# Mutating a nanobody against a DinB family protein

Our target is a DinB family protein from Actinomycetes: MAIVPDTSDWTWVLERPCGACGLRAGAVAFDELPGLIRGNAAAWLPVLGRADAAVRPNDHTWSPLEYAAHVRDCCRLFDERLSRALHENDPQLADWDQDATAIAARYDLQDPETVGRELEAAAASVAEAFAAVPVGAQGRTARRSDGASFTVTTLGQYFLHDIVHHLHDVAGD

Our starting nanobody, numbered sequentially along its chain: QLQLVESGGGLVQAGGSMRLSCAASRNIARYLVGWHRQAPGKQRELVAKIFDRETDYADSVKGRFTISRDNTKNTVYLQMNSLKVEDTAVYYCAADRSLSFRIYWGQGTQVTVSS

Predicted complex (target, then binder):
Amino acid sequence: MAIVPDTSDWTWVLERPCGACGLRAGAVAFDELPGLIRGNAAAWLPVLGRADAAVRPNDHTWSPLEYAAHVRDCCRLFDERLSRALHENDPQLADWDQDATAIAARYDLQDPETVGRELEAAAASVAEAFAAVPVGAQGRTARRSDGASFTVTTLGQYFLHDIVHHLHDVAGD
Amino acid sequence: QLQLVESGGGLVQAGGSMRLSCAASRNIARYLVGWHRQAPGKQRELVAKIFDRETDYADSVKGRFTISRDNTKNTVYLQMNSLKVEDTAVYYCAADRSLSFRIYWGQGTQVTVSS
């Protein structure tokens, strides 16, 4: 059973293909998640190697480096979120202000080689965590602060869409 | 901490047009932004939403309403054409940053469509 929580207005990518990046996250099988997460992380390495990786394309758009640092932190966050969903009964997952984090941690000044290593390590960790989920636990639930519900499966699918979409964001036109 | 302020509401005759603005206190280019409305005695409902370049609309407003975004001004707009009395409601701007698990809401702006 999906997966579309009663907040489908805010998680529509679980129901249909993303028009920008093309991913149909709700169709991704749970056992595909670890490989897709690792493959996404590997794809960031050439992005971080670009001469202009640290250059914002405009005042309103993160640089590829800032997006990569964001993806690293998404992997770390979802490692924690998954752990809570597996070990607590229907937990309310903590809010995260990703824009404030990017500013406070100075993503704009981080080193691309360091970000690349950290991203791969964080992705490997969360991929292993998803790979270790027993079939019987894939339906366990967790809630966002507005009360909307995810299962472990839809949590992983929702996470995957974010990190895939950000590769599209940095692909250029 | 993200603050959203709606403006542009007011009284308009049926068949008329109106543009609502949602000004954000910081960059919202990577947010899913939506306009919701709540008529008296009714539940709040989604009207339109925009994520990146993707838009979607409630069936009741398709072809009449257009959502758009100006990231240089941190502002999202709702252009409402061919207004009907049934469009009378308080209109709220809402924003969700993917993975934040927090929806930010504005205080709303009244739209009243007179026959």

Every structure and binding outcome here is computed, not measured.

## D52E and I103T

Here D52E with I103T raises predicted binding over the starting design. In the binder's CDR2, Glu52 behaves like the shorter aspartate, hydrogen bonding to target His165 while sitting near the like charge of target Asp169. In CDR3, Ile103 rests against target Trp10 and Asp146, whereas Thr103 hydrogen bonds to target Arg144. A small polar residue may suit that charged neighborhood, though we cannot separate the two mutations. Both enter the running best.

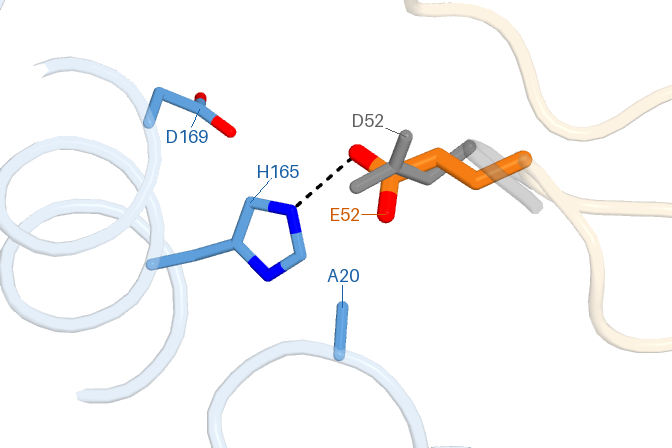
D52E beside target Ala20, His165 and Asp169, with the old side chain gray, the new one orange and target residues blue. Only one of the repeated predictions is pictured each time, with dashes for its possible hydrogen bonds; the discussion ignores those that don't recur across predictions.

## S98P and S100D

Should the binder carry S98P and S100D, its affinity for the target is expected to fall. Binder Ser98 hydrogen bonds to target Asp162 and, through its backbone, to target Gln98. Proline, with neither hydroxyl nor amide hydrogen, loses both bonds. That probably outweighs the new bond from binder Asp100 to target Gln98. We keep neither mutation.

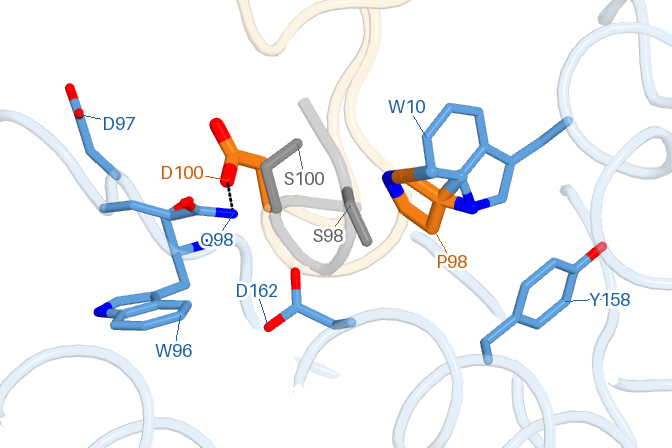
S98P and S100D among target Trp96, Gln98, Tyr158 and Asp162.

## E54L, R102G and T103N

E54L, R102G and T103N: a far worse binder, by prediction. In the running best, Glu54 hydrogen bonds to the backbone of target Gly19, Arg102 leans on target Asp95, and Thr103 bonds to target Arg144. The mutant cannot be placed reliably, so we can only suspect that disturbing these contacts does the damage.

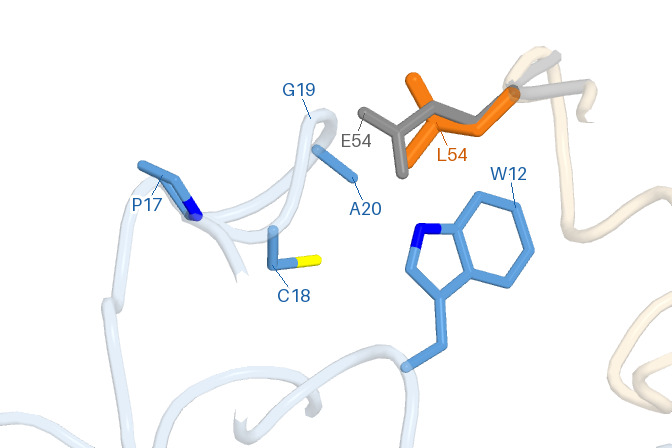
E54L laid onto the earlier design's pose, near target Trp12 and Gly19.

## S98P and S100G

The S98P and S100G mutant is set against the running best, and its predicted binding is inferior. Binder Gly100 preserves the backbone bond to target Trp96, but binder Pro98 again loses the bonds to target Gln98 and Asp162. Two setbacks now share this proline, making it the likelier cause.

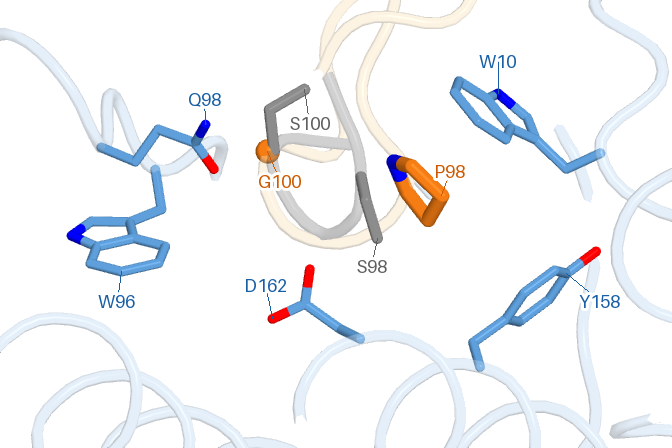
S98P and S100G with target Trp10, Trp96, Gln98 and Asp162.

## D96V and S98Y

D96V with S98Y versus the running best: a large predicted advantage to the running best. Valine cannot reproduce binder Asp96's salt bridge to target Arg144, and tyrosine may be too bulky for binder Ser98's place by target Trp10 and Asp162. This is inference, since the mutant's position is uncertain.

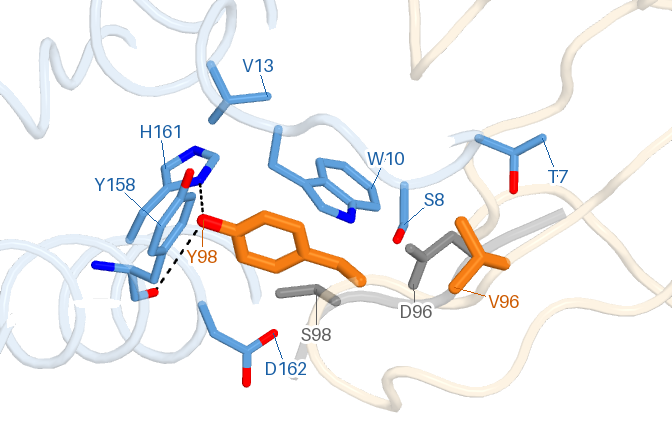
D96V and S98Y near target Trp10, Tyr158 and Asp162.

## R30W, K49M and S100T

Here R30W, K49M and S100T together lower modelled binding sharply. In the binder's CDR1, Arg30 forms a salt bridge with target Asp169; the uncharged tryptophan only grazes target Trp10, His165 and His166. Binder Met49 still meets target Trp12, and binder Thr100 keeps its backbone bond. But the nanobody shifts, and its Arg26, Asn27 and Tyr31 lose polar contacts, suggesting that Arg30 helps seat the loop.

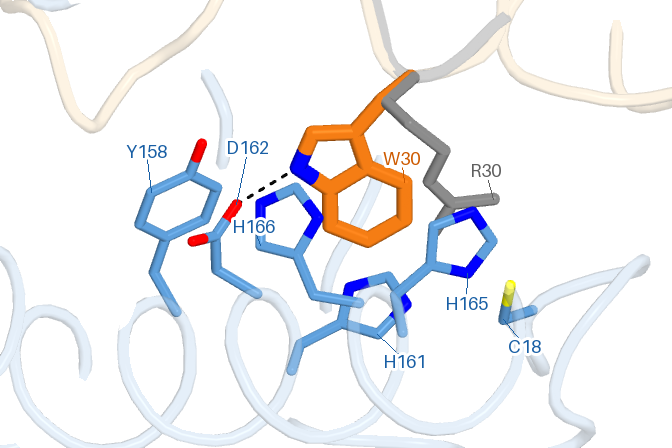
R30W near target His165 and His166, with the old binder laid onto the new pose.

## L32Y and F51H

Should the binder carry L32Y and F51H, its predicted affinity will fall steeply. Binder Leu32 and Phe51 both lie against target Trp10 and Trp12. Their replacements keep Trp12 but lose Trp10, and position 51 also lets go of target His165. These tryptophans seem to prefer less polar partners.

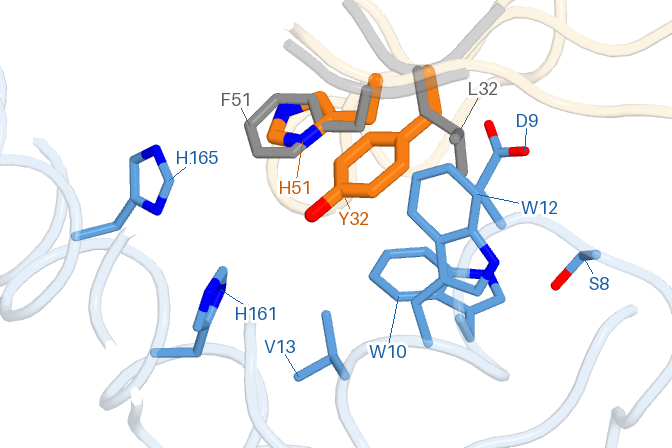
L32Y and F51H beside target Trp10, Trp12 and His165.

## S100H and F101H

S100H with F101H: a much weaker binder in the calculation. Binder Phe101 nestles among target Leu93, Phe150, Leu155, Arg81 and Arg144, where a smaller, more polar histidine probably fits poorly. A histidine at binder position 100 might also disturb the backbone bond to target Trp96, but no dependable structure emerges to tell us.

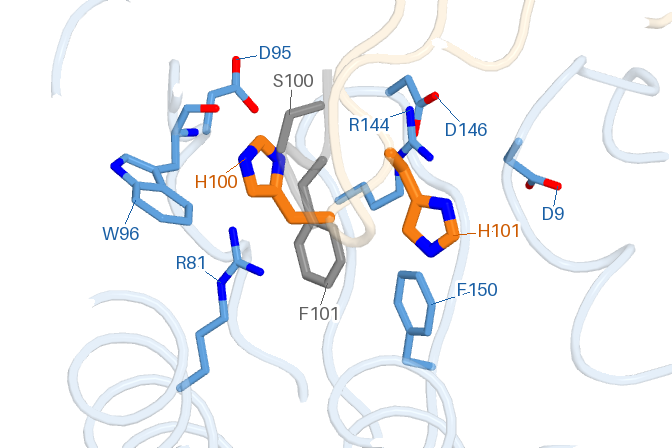
S100H and F101H laid onto the earlier design's pose, near target Arg81, Trp96, Arg144 and Phe150.

## F51W, F101D and R102A

Set against the running best, the F51W, F101D and R102A mutant shows far inferior computed binding. Its placement is unresolved. Aspartate would put a charge into binder Phe101's largely hydrophobic pocket, and alanine removes the arginine touching target Asp95. Those changes obscure whatever the larger ring at binder position 51 contributes.

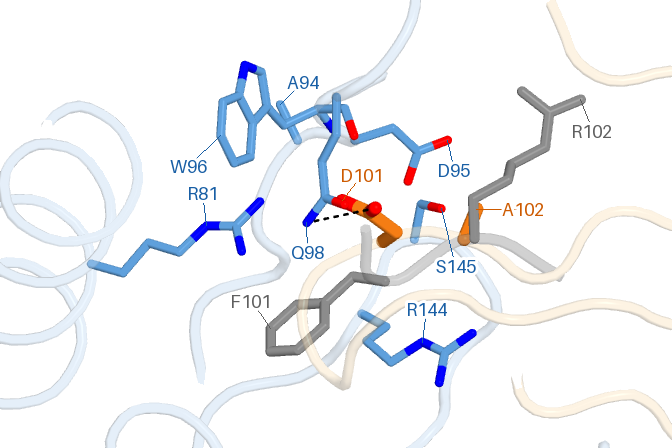
F101D and R102A with target Arg81, Asp95 and Arg144.

## A29E, F51W and D96E

A29E, F51W and D96E versus the running best: the predicted advantage goes to the mutant. Binder Trp51 keeps phenylalanine's contacts and extends to target Cys18 and His161. Binder Glu96, one methylene longer than aspartate, retains the salt bridge to target Arg144 and adds packing and a backbone hydrogen bond with target Trp10. Binder Glu29 merely brushes target His60 and Thr61, where alanine has no steady contact. Fuller packing plausibly explains the gain, and all three mutations go forward.

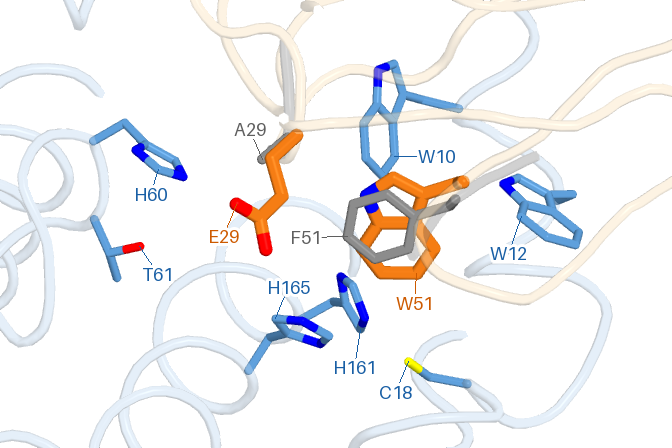
F51W and A29E with target Trp10, Trp12, Cys18, His60 and His161.

## W51F and S100D

Here W51F with S100D raises predicted binding. Binder position 51 returns to phenylalanine, still touching target Trp10, Trp12 and His165. Binder Asp100 keeps serine's backbone bond to target Trp96 and adds hydrogen bonds to both the side chain and backbone of target Gln98, despite the nearby negative charge of target Asp97. Those bonds may drive the gain, which would fit proline being the problem when S100D comes with S98P. This mutant becomes the running best.

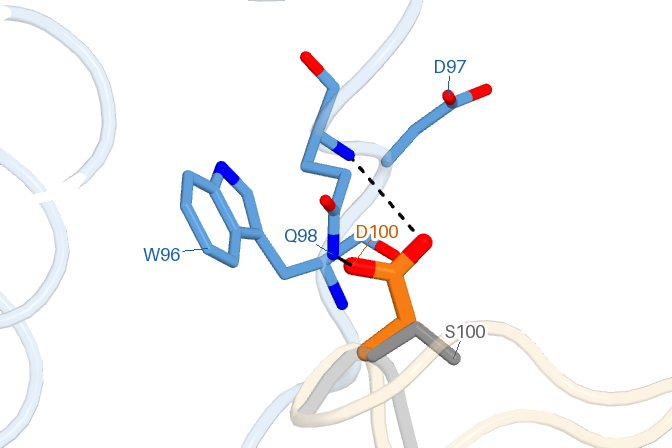
S100D beside target Trp96, Asp97 and Gln98.

## F51I and F101D

Should the binder carry F51I and F101D, its affinity is expected to drop greatly. It gives up two aromatic rings, one against target Trp10 and Trp12, the other against target Phe78, Phe150 and Leu155. We get no trustworthy complex, but lost hydrophobic packing is a reasonable explanation.

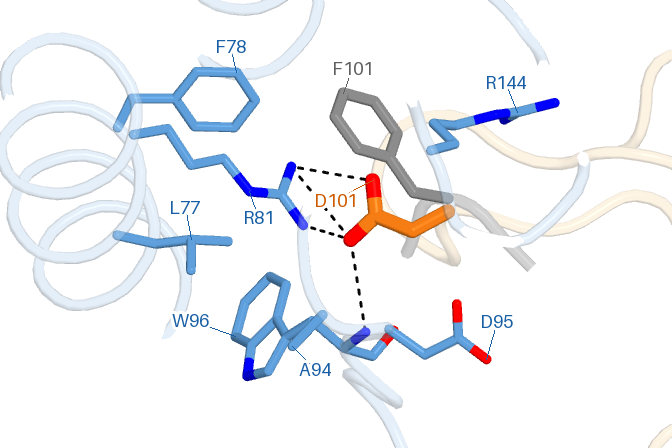
F101D among target Phe78, Arg81 and Arg144.

## K49I and F51V

K49I with F51V: a far poorer predicted binder. Both new residues touch target Trp12. However, binder Ile49 cannot make lysine's hydrogen bond to the backbone of target Asp9, and binder Val51 no longer reaches target Trp10 or His165. Binder Leu32 loses both tryptophans too, so these shorter, branched side chains appear to loosen the whole patch.

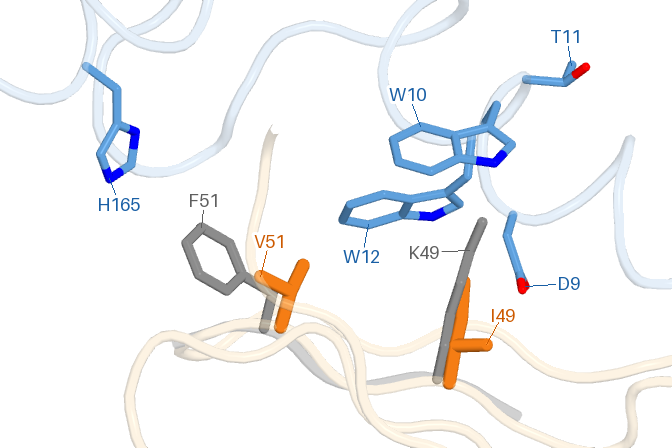
K49I and F51V beside target Asp9, Trp10, Trp12 and His165.

## E52K, T55Y and F101Y

The E52K, T55Y and F101Y mutant is set against the running best, and its modelled binding is far inferior. On the binder, Lys52 reverses a charge beside target His165, Tyr55 adds bulk where threonine only skims target Trp12 and Arg16, and Tyr101 brings a hydroxyl to the hydrophobic pocket. Without a reliable structure, we cannot say which matters.

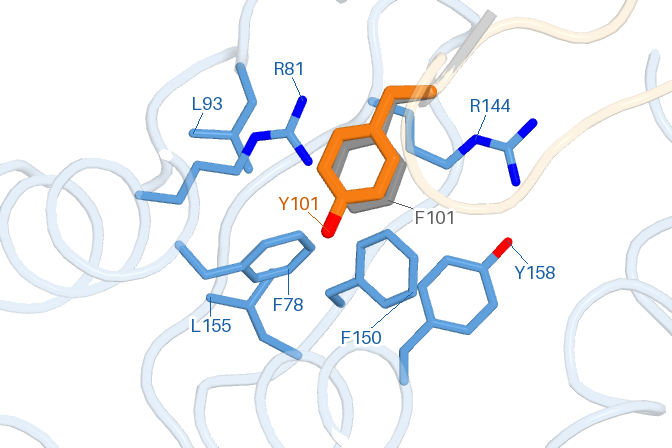
F101Y among target Phe78, Leu93, Phe150 and Leu155.

## K49M, L99S and R102Y

K49M, L99S and R102Y versus the running best: the prediction strongly favors the running best. Binder Leu99 sits against target Cys74, Phe78, Tyr158 and Phe159, a helical surface that serine is probably too small and polar to cover. The other mutations remove the groups that bond to target Asp9 and pair with target Asp95. The mutant finds no convincing position, so blame stays shared.

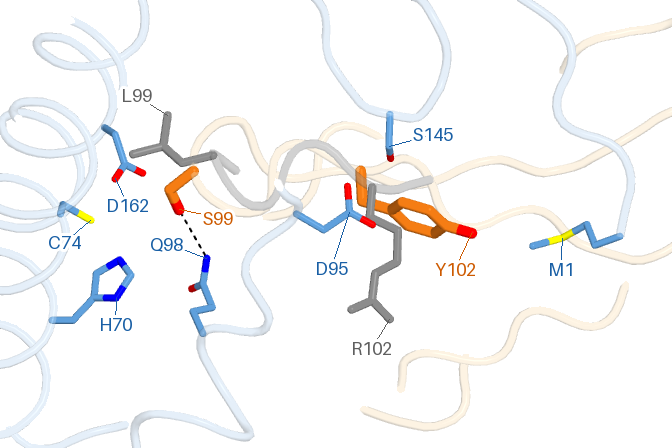
L99S and R102Y with target Cys74, Asp95 and Asp162.

## R97Y and D100G

Here R97Y with D100G greatly lowers predicted binding. Tyrosine lacks the charge behind binder Arg97's salt bridge to target Asp99, and glycine strips away binder Asp100's side chain beside target Gln98. Both could weaken the hold on this stretch, although the mutant's geometry is uncertain.

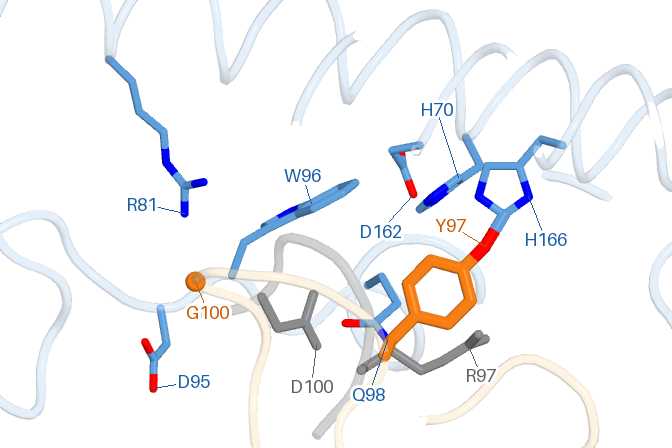
R97Y and D100G near target Trp96 and Gln98.

## A29E, D52E, D96E, S100D and I103T together

The best design overall carries these five mutations and is predicted to bind far better than the start: QLQLVESGGGLVQAGGSMRLSCAASRNIERYLVGWHRQAPGKQRELVAKIFERETDYADSVKGRFTISRDNTKNTVYLQMNSLKVEDTAVYYCAAERSLDFRTYWGQGTQVTVSS

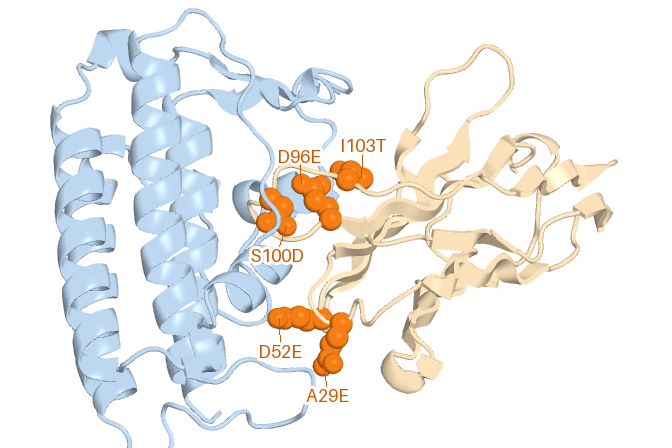
The whole final complex, target pale blue and binder pale orange, with side chains that differ from the start as orange spheres.

So what does this target want? Our mutations come in groups, so individual preferences are inferences. The predictions favor hydrophobic anchors on the binder: Leu99 and Phe101 around target Phe78, and Leu32 with phenylalanine or tryptophan at 51 against target Trp10 and Trp12.

Around these, they favor binder arginines at 30, 97 and 102 facing target Asp169, Asp99 and Asp95, and an acid at binder position 96 facing target Arg144. Hydrogen bonds from binder Lys49, Glu52, Ser98, Asp100 and Thr103 complete the interface.

They disfavor proline at binder position 98, polar replacements at 99 or 101, histidine or aliphatic residues at 51, and combinations that remove the charged side chains behind those salt bridges.